Student: The target is liver-type fatty acid-binding protein, with this sequence: MSYTGKYEVETQENYDAFLKTIGIPDETIEKGRNFKLVTEVVQNGNDFTWNQIYPGHTVTNKFTIGQESEMETVSGKKFKTTVRLENGKLVVNFENYQHTTEIVDGKLVETSVAGGVTLKKTSKRLA

The starting minibinder is: SEEEKEVFKVLMEQGDILEKRLKEEFLKASEEEFLEIIKRLQKEFMEKAFNILKDKFDEEFIKDMIDMYIINAFPMIAIMALNYKLSQ

Computed backbone of the complex, before any changes:
Amino acid sequence: MSYTGKYEVETQENYDAFLKTIGIPDETIEKGRNFKLVTEVVQNGNDFTWNQIYPGHTVTNKFTIGQESEMETVSGKKFKTTVRLENGKLVVNFENYQHTTEIVDGKLVETSVAGGVTLKKTSKRLA
Amino acid sequence: SEEEKEVFKVLMEQGDILEKRLKEEFLKASEEEFLEIIKRLQKEFMEKAFNILKDKFDEEFIKDMIDMYIINAFPMIAIMALNYKLSQ
């Protein structure tokens, strides 16, 4: 299964609960619902280039399955992790945070778990 | 756009200041205080970023960029500050 593609967020589950847990105000949550993150992935074997496109800033992460890589967050914070492929899912574990990604019916499905709360984002394929 | 790039850069700079203060305050606080600290520092971030940018850019544009940044950046900022506290 190839992850290569361009995706745009279309639905999110537990969006409000996830953001309220970390103190984001209701007004910001409502306005932020309109933001549709575009993700662009290029996969070549076990090598990935993962672009997250924000207004005025693109975050680019390059990693290889099973090898420790330095990751960068949207705020420019860096951390090291090893991305694993488990049952077709890309798995990232960070202290008090887990992120998984998979392709389901051609859509990019991402799950983030922090503080006992799970956020699920489904992104439709644009091309 | 060049405007989005310039604003985003200011948000990242103010976000770094916020993270540093969040780590400092978490070290001195009990768990029950964490959410209040996050909310207060988040509000300070929003006010400071707005005041830096308001004389150069449209106010509604600035507010939209701030909200976008908070939604996408603060979860990991908060998690990293928590992890720092727990590692001490």
């Amino acid at each position: 299964m190839s992850y290569t593609g361009k995706y745009e967020v279309e639905t999110q589950e537990n969006y409000d609960a996830f953001l309220k847990t970390i103190g984001i105000p209701d007004e910001t949550i409502e306005k932020g619902r309109n933001f549709k993150l575009v993700t662009e992935v290029v996969q070549n074997g076990n090598d990935f280039t993962w672009n997250q496109i924000y207004p005025g800033h693109t975050v680019t992460n390059k990693f290889t399955i099973g090898q420790e890589s330095e990751m960068e967050t949207v705020s420019g914070k860096k951390f090291k992790t090893t991305v694993r492929l488990e049952n077709g899912k890309l798995v990232v574990n960070f202290e008090n945070y887990q992120h998984t990604t998979e392709i389901v019916d051609g859509k990019l499905v991402e799950t983030s778990v922090a503080g006992g709360v799970t956020l699920k984002k489904t992104s439709k394929r644009l091309a | 756009s060049e405007e989005e790039k310039e604003v985003f850069k200011v948000l990242m700079e103010q976000g770094d200041i916020l993270e540093k203060r969040l780590k400092e305050e978490f070290l001195k606080a009990s768990e029950e205080e964490f959410l209040e600290i996050i909310k207060r520092l988040q509000k300070e971030f929003m006010e400071k970023a707005f005041n830096i940018l308001k004389d150069k850019f449209d106010e509604e544009f600035i507010k939209d960029m701030i909200d976008m940044y908070i939604i996408n950046a603060f979860p990991m900022i908060a998690i990293m500050a928590l992890n720092y506290k727990l590692s001490q």

Every structure and outcome here is a computed prediction, untested by experiment.

Tell me whether Ile71Val + Met80Phe affects binding. In the binder's third helix, Ile71 touches target Leu19, Ile24, Thr28 and Ile29, while Met80 meets target Lys77, Phe79 and Phe94.

Tutor: It seems to: predicted binding improves, and this design becomes the reference. Val71 keeps target Leu19 and Thr28, exchanging the isoleucines for Gly32. Phe80 keeps its partners and adds target Thr73 and Lys78. Its broad ring may cover those strands better, though either edit could be responsible.

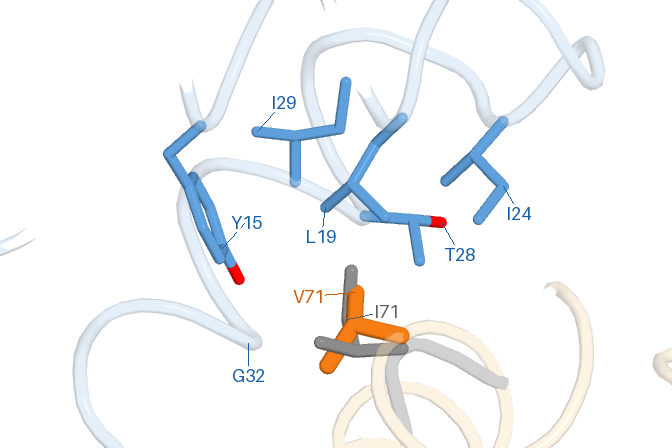
Ile71Val near target Leu19, Thr28 and Gly32, with the old side chain gray, the new one orange and target residues blue. Here and below, any dashes link polar atoms that lie close in one sampled model; the description keeps to bonds found in a majority of the models.

Student: How would you describe the impact of Ala73Glu + Asn83Lys? Ala73 grazes target Val74 and Ser75; Asn83 hydrogen-bonds to target Asn96 and the Glu95 backbone.

Tutor: Strongly negative, the prediction says. Glu73 hydrogen-bonds to target Tyr54, and Lys83 forms a salt bridge with Glu95, but both asparagine hydrogen bonds disappear. That loss may matter, as may putting a charge beside greasy target Val74.

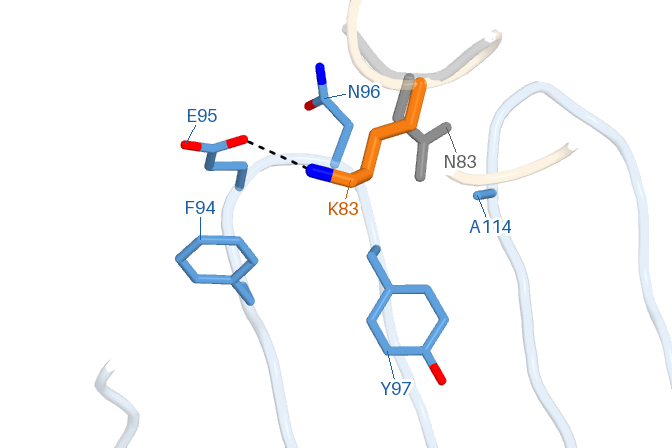
Asn83Lys near target Glu95, Asn96 and Tyr97, with the old binder laid onto the new pose.

Student: Does Glu4Asp + Lys5His + Glu60Asp + Pro75Ser weaken or strengthen the grip? In the first helix, Glu4 touches target Pro55 and Lys5 touches Gly56. In the third, Glu60 brushes target Lys31, and Pro75 rests against Phe18 and Ile22.

Tutor: Weakens it, as modelled. Asp4 retains its contact, His5 hydrogen-bonds to the target's Gly56 backbone, and Asp60 disengages. Ser75 trades target Ile22 for Tyr15. A polar hydroxyl may suit this hydrophobic patch less than proline's ring.

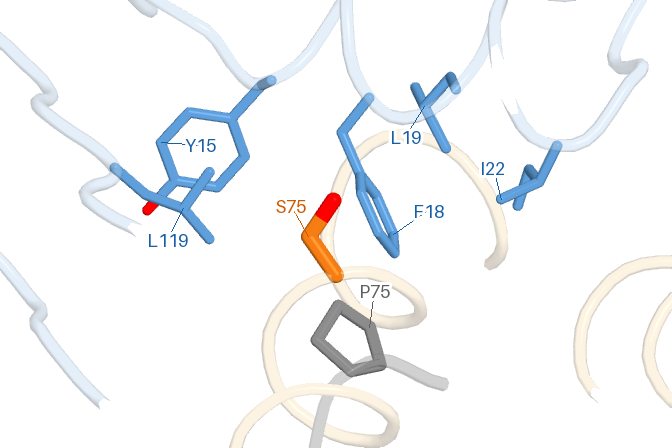
Pro75Ser near target Tyr15, Phe18 and Ile22.

Student: Give a verdict on Phe8Glu + Leu35Ile: tighter, looser or the same? Phe8 lies against target Tyr54, His57 and Val74; Leu35, in the second helix, touches target Ile22.

Tutor: Much looser, by prediction, and the pose shifts. Glu8 hydrogen-bonds to target His57 but leaves Tyr54 and Val74, while Ile35 moves to target Thr21. A carboxylate is probably a poor substitute for the ring's nonpolar surface.

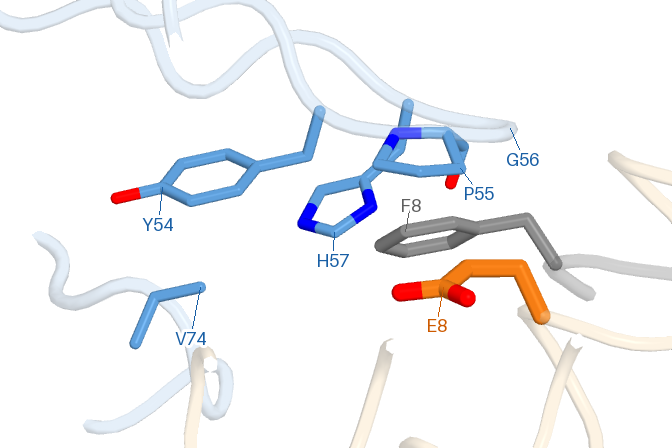
Phe8Glu near target Tyr54, His57 and Val74.

Student: Does Met46Lys + Asp67Ser + Ile70Leu + Ile79Val affect binding? Met46 skims target Thr28, and Asp67 hydrogen-bonds to it while touching Lys31. Ile70 meets target Ile24 and Thr28; Ile79 meets Phe94 and Tyr97.

Tutor: It seems to: computed binding improves, making this the reference. Lys46, from the second helix, takes over hydrogen bonding to target Thr28, while Ser67 stays against Thr28 and Lys31. Leu70 keeps only target Thr28, and Val79 only Phe94. The new polar arrangement may fit better, but no edit can be credited alone.

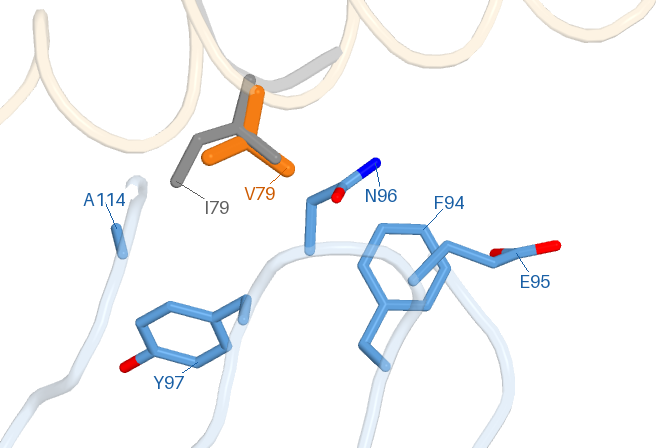
Ile79Val near target Phe94 and Tyr97.

Student: What is the impact of Phe8His + Asp64Ser + Pro75Arg + Leu86His? Phe8 and Pro75 sit as before, Asp64 forms a salt bridge with target Lys31, and Leu86 grazes target Asn96.

Tutor: Very negative, most likely. His8 keeps only target His57, and Ser64 loses the bridge. His86 hydrogen-bonds to target Asn96, and Arg75 to Ser112 and the Val117 backbone. Those bonds may not repay burying a charge beside target Phe18 and Leu119.

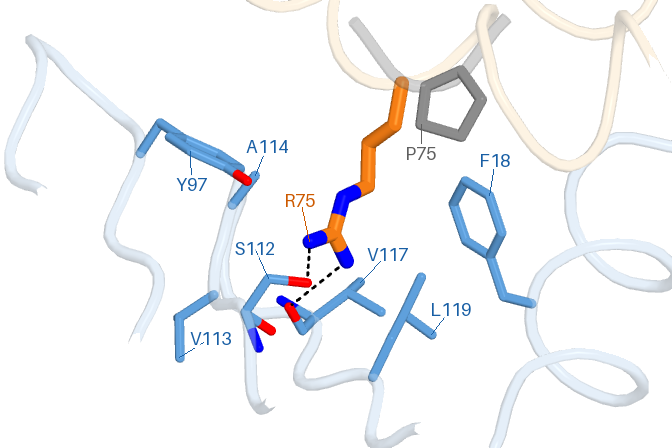
Pro75Arg near target Phe18, Ser112, Val117 and Leu119.

Student: What does Phe8Thr + Asp16Leu + Glu19Val + Lys63Pro do to the grip? Phe8 covers target Tyr54, His57 and Val74, Asp16 brushes Ser75, Glu19 makes a salt bridge with Lys77, and Lys63 touches Lys31.

Tutor: Weakens it greatly, in the prediction. Thr8 hydrogen-bonds to the target's Pro55 backbone but abandons Tyr54 and Val74. Leu16 reaches target Gly76, Val19 cannot form the bridge, and Pro63 only skims target Lys31. Proline may also disturb the helix there, so several causes are plausible.

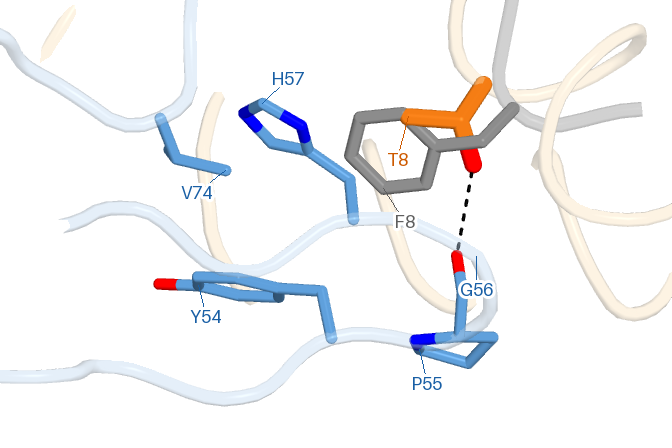
Phe8Thr near target Tyr54, Pro55 and His57.

Student: Your verdict on Met12Lys + Tyr69Phe? Met12 touches target His57, and Tyr69 touches target Ser75.

Tutor: Looser, as computed. Phe69 keeps its contact, but Lys12 leaves target His57 for Ser75, and binder Phe8 loses target Tyr54. Methionine may support the nonpolar cluster around Phe8 better than charged lysine does.

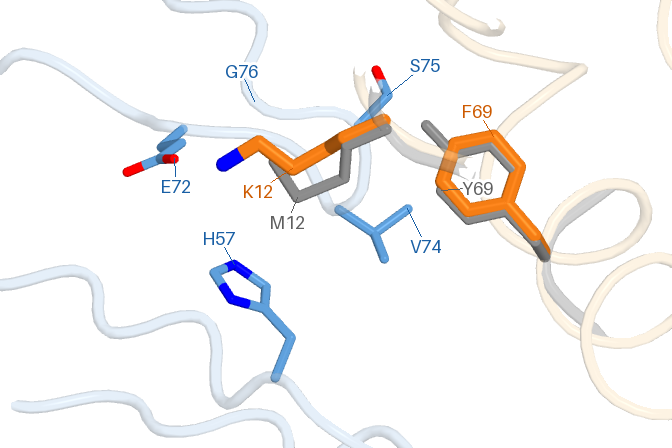
Met12Lys and Tyr69Phe near target His57, Val74 and Ser75.

Student: Tell me whether Phe8Trp + Glu60Phe + Ser67Met + Phe74Met affects binding. Phe8 has its usual partners, Glu60 now forms a salt bridge with target Lys31, Ser67 touches target Thr28 and Lys31, and Phe74 meets target Ile22.

Tutor: It seems to: predicted binding weakens sharply. Trp8 exchanges target Val74 for Pro55, and Phe60 has no lasting contact. Met67 adds target Glu27, and Met74 adds Ile24. Binder Lys46 loses its hydrogen bond to target Thr28, perhaps because the longer side chain at 67 crowds that spot.

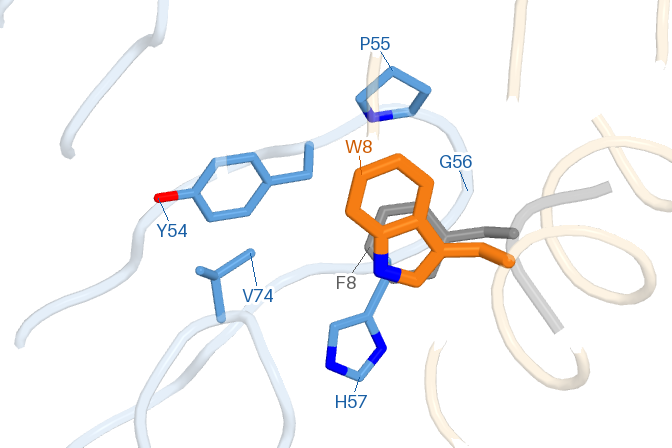
Phe8Trp near target Tyr54, Pro55 and Val74.

Student: How would you describe Ile38Leu + Ser67Asp? Ile38, in the second helix, grazes target Ile22 and Gly23; Ser67 sits against target Thr28 and Lys31.

Tutor: Negative, most likely. Leu38 settles against target Ile22, and the restored Asp67 hydrogen-bonds to Thr28. However, binder Glu60 and Lys63 both lose target Lys31. Another acid may upset the arrangement around that lysine, though Leu38 could contribute.

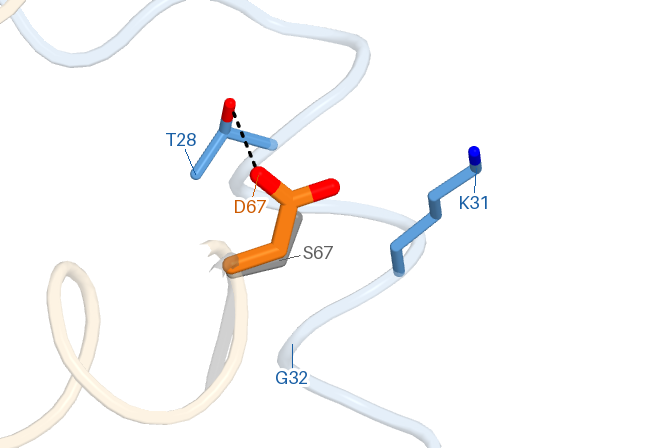
Ser67Asp near target Thr28, Lys31 and Gly32.

Student: Does Ile38Ala + Tyr69Phe weaken or strengthen the grip? Ile38 has only those light contacts, and Tyr69 lies against target Ser75.

Tutor: Neither; the predicted grip is essentially unchanged, and the reference stays. Ala38 still brushes target Ile22, and Phe69 keeps Ser75. The tyrosine hydroxyl looks dispensable, which points to Met12Lys as the likelier cost when it accompanied Tyr69Phe.

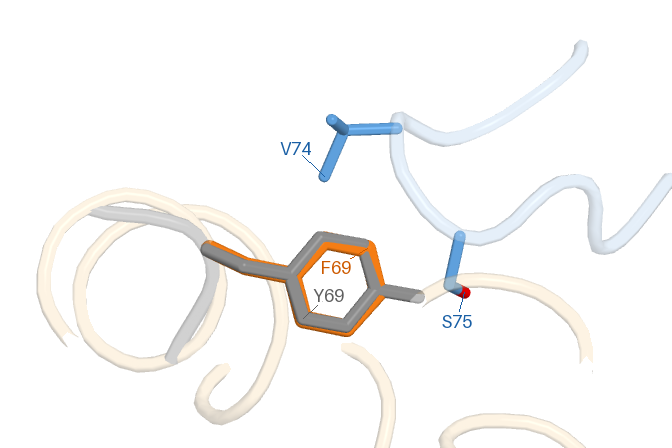
Tyr69Phe near target Val74 and Ser75.

Student: And the verdict on Met12Lys + Leu35Ile + Gln42Phe + Ser67Tyr? Met12 touches target His57, and Leu35 skims target Thr21 to Gly23. Gln42 hydrogen-bonds to the target's Ile22 backbone and touches Ile24; Ser67 meets target Thr28 and Lys31.

Tutor: Far looser, as modelled. Lys12 leaves target His57, Ile35 remains marginal, and Phe42 touches Ile22 without the hydrogen bond. Tyr67 swings toward target Leu19, Ile29 and Gly32, while binder Lys46 loses its bond to Thr28. The extra bulk may displace useful polar contacts.

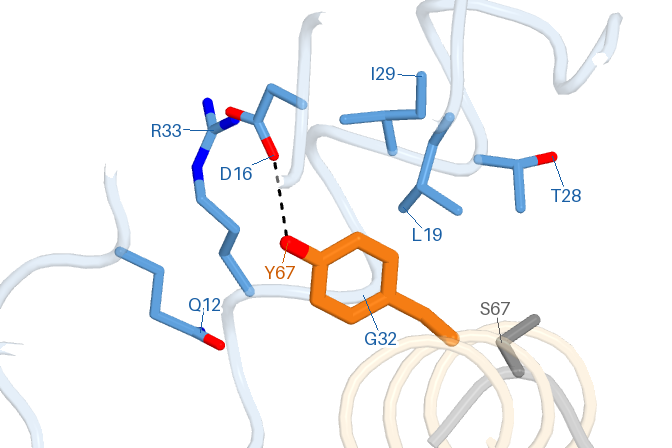
Ser67Tyr near target Leu19, Thr28, Ile29 and Gly32.

Student: Does Glu4Tyr + Ser30Glu affect binding? Glu4 touches target Pro55; Ser30, in a binder loop, has no persistent contact.

Tutor: It doesn't appear to in the prediction, so neither edit is kept. Tyr4 still touches target Pro55, and Glu30 stays clear. Position 4 seems undemanding about side-chain chemistry.

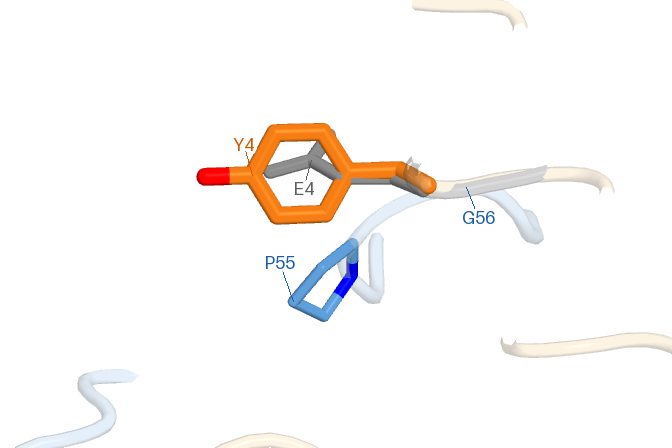
Glu4Tyr near target Pro55 and Gly56.

Student: What is the impact of Glu4Ser + Asn83Asp? Glu4 meets target Pro55, and Asn83 hydrogen-bonds to target Asn96 and the Glu95 backbone.

Tutor: Negative, most likely. Ser4 keeps its contact. Asp83 retains the bond to target Asn96 but loses the backbone bond and brings negative charge close to Glu95. Binder Met76 and Val79 also lose target Phe94. Asparagine probably suits this loop because it donates hydrogen bonds without carrying a charge.

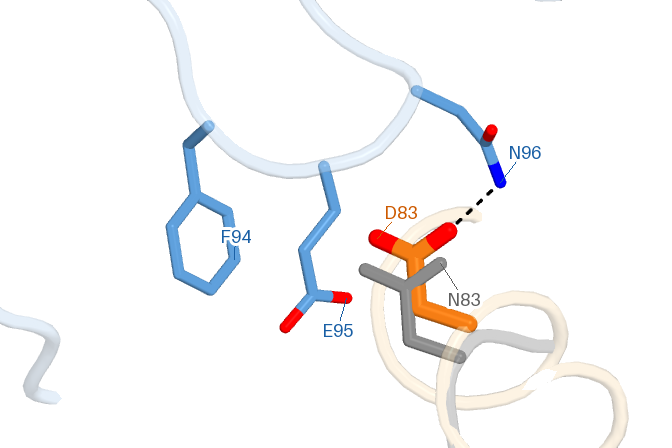
Asn83Asp near target Phe94, Glu95 and Asn96.

Student: How does Glu4His + Lys23Arg + Gln42His + Asn83His change the grip? Glu4 touches target Pro55, and Lys23 sits near the like-charged target Lys77. Gln42 bonds to the target's Ile22 backbone, and Asn83 to Glu95 and Asn96.

Tutor: Weakens it, by prediction. His4 keeps target Pro55, and Arg23 moves clear of Lys77. His42 touches target Ile24 and His83 touches Glu95, but neither preserves the amide's hydrogen bonding. Those losses may outweigh any relief from repulsion.

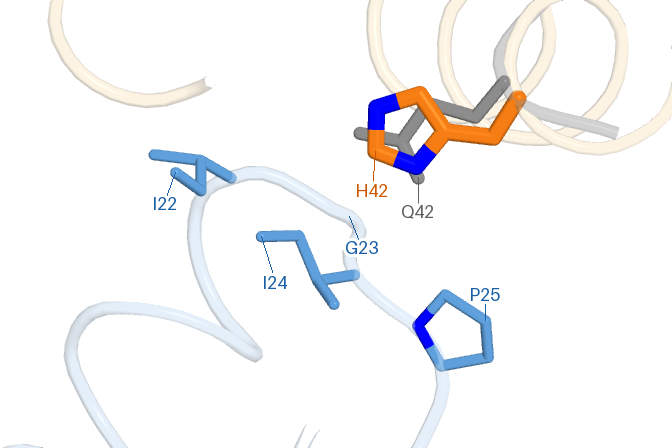
Gln42His near target Ile22, Gly23 and Ile24.

Student: Tighter, looser or the same with Glu4Asp + Phe8Leu + Asp16Glu + Leu86Phe? Glu4 meets target Pro55, and Phe8 covers Tyr54, His57 and Val74. Asp16 and Leu86 just reach target Ser75 and Asn96, respectively.

Tutor: Looser, as computed. Asp4 keeps its partner, while Glu16 and Phe86 make no stable contact. Leu8 touches only target His57, suggesting that hydrophobicity alone is insufficient here and the ring's shape matters.

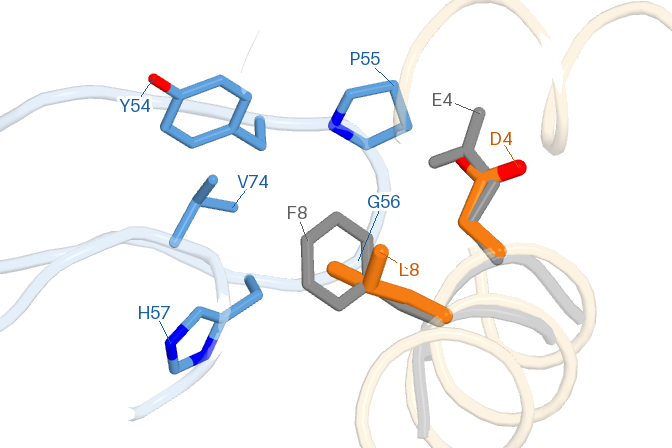
Phe8Leu and Glu4Asp near target Tyr54, Pro55, His57 and Val74.

Student: Tell me whether Glu4Gly + Tyr69Met + Asn72Asp + Phe74Met affects binding. The old residues touch target Pro55, Ser75, Tyr54 and Ile22, in that order.

Tutor: It seems to: predicted binding weakens greatly. Gly4 and Met69 only graze the target, Met74 keeps Ile22, and Asp72 hydrogen-bonds to Tyr54. Binder Leu70 and Val71 lose target Thr28. A partly buried charge at 72 could be costly, as could the lost rings, but the contacts don't settle it.

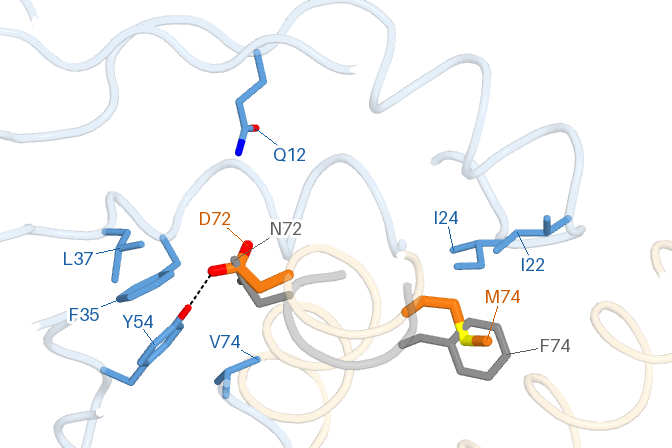
Asn72Asp and Phe74Met near target Ile22, Phe35 and Tyr54.

Student: How would you describe Glu4Thr + Lys5Asn + Asp16Leu + Pro75Asn? Glu4 and Lys5 touch target Pro55 and Gly56, Asp16 brushes Ser75, and Pro75 rests against Phe18 and Ile22.

Tutor: Strongly negative, most likely. Thr4 and Asn5 stay on the same target loop, and Leu16 reaches target Lys77. Asn75 trades target Ile22 for Tyr15, as serine did, and binder Gln42 loses its contacts. This patch may disfavor polar groups, although position 75 never changes alone.

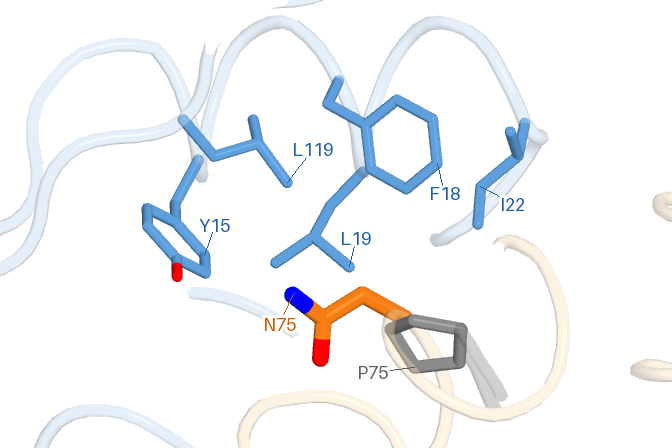
Pro75Asn near target Tyr15, Phe18 and Ile22.

Student: Which design is best overall?

Tutor: The fifth, carrying Met46Lys + Asp67Ser + Ile70Leu + Ile71Val + Ile79Val + Met80Phe. It is predicted to bind far better than the start, with a confidently modelled interface. Its sequence is: SEEEKEVFKVLMEQGDILEKRLKEEFLKASEEEFLEIIKRLQKEFKEKAFNILKDKFDEEFIKDMISMYLVNAFPMIAVFALNYKLSQ

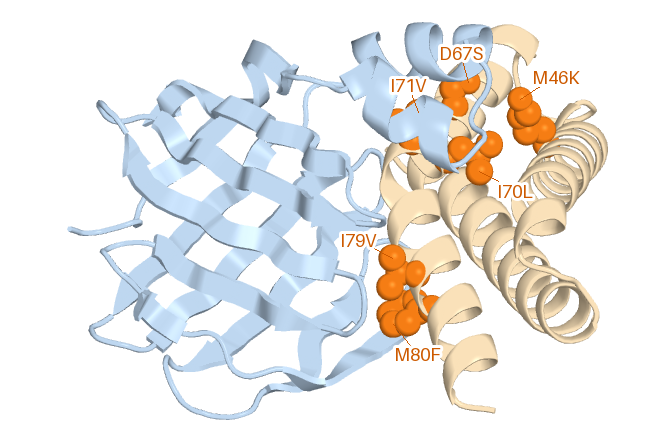
The final complex, with the target pale blue, the binder pale orange and side chains that differ from the start as orange spheres.

Student: What does this target want from a binder?

Tutor: The predictions favor a largely nonpolar third helix. Compact Val71 and Pro75 face the target's helices around Phe18, Leu19 and Ile22, while Met76, Val79 and Phe80 cover the strands around Phe94. From the first helix, they favor Phe8 against target Tyr54, His57 and Val74, with Met12 alongside.

Around that core, they favor neutral amides at binder positions 42 and 83, and small Ser67 with Lys46 at target Thr28. Acidic Glu19 pairs with target Lys77, and Glu60 and Asp64 with target Lys31. Positions 4, 30 and 38 look more forgiving, and 69 accepts phenylalanine.

Since edits come in groups, individual roles remain inferences. Still, the predictions argue against replacing Phe8, putting polar groups at 75, enlarging 67, adding charge at 12 or 83, or gaining a hydrogen bond at the expense of good nonpolar packing.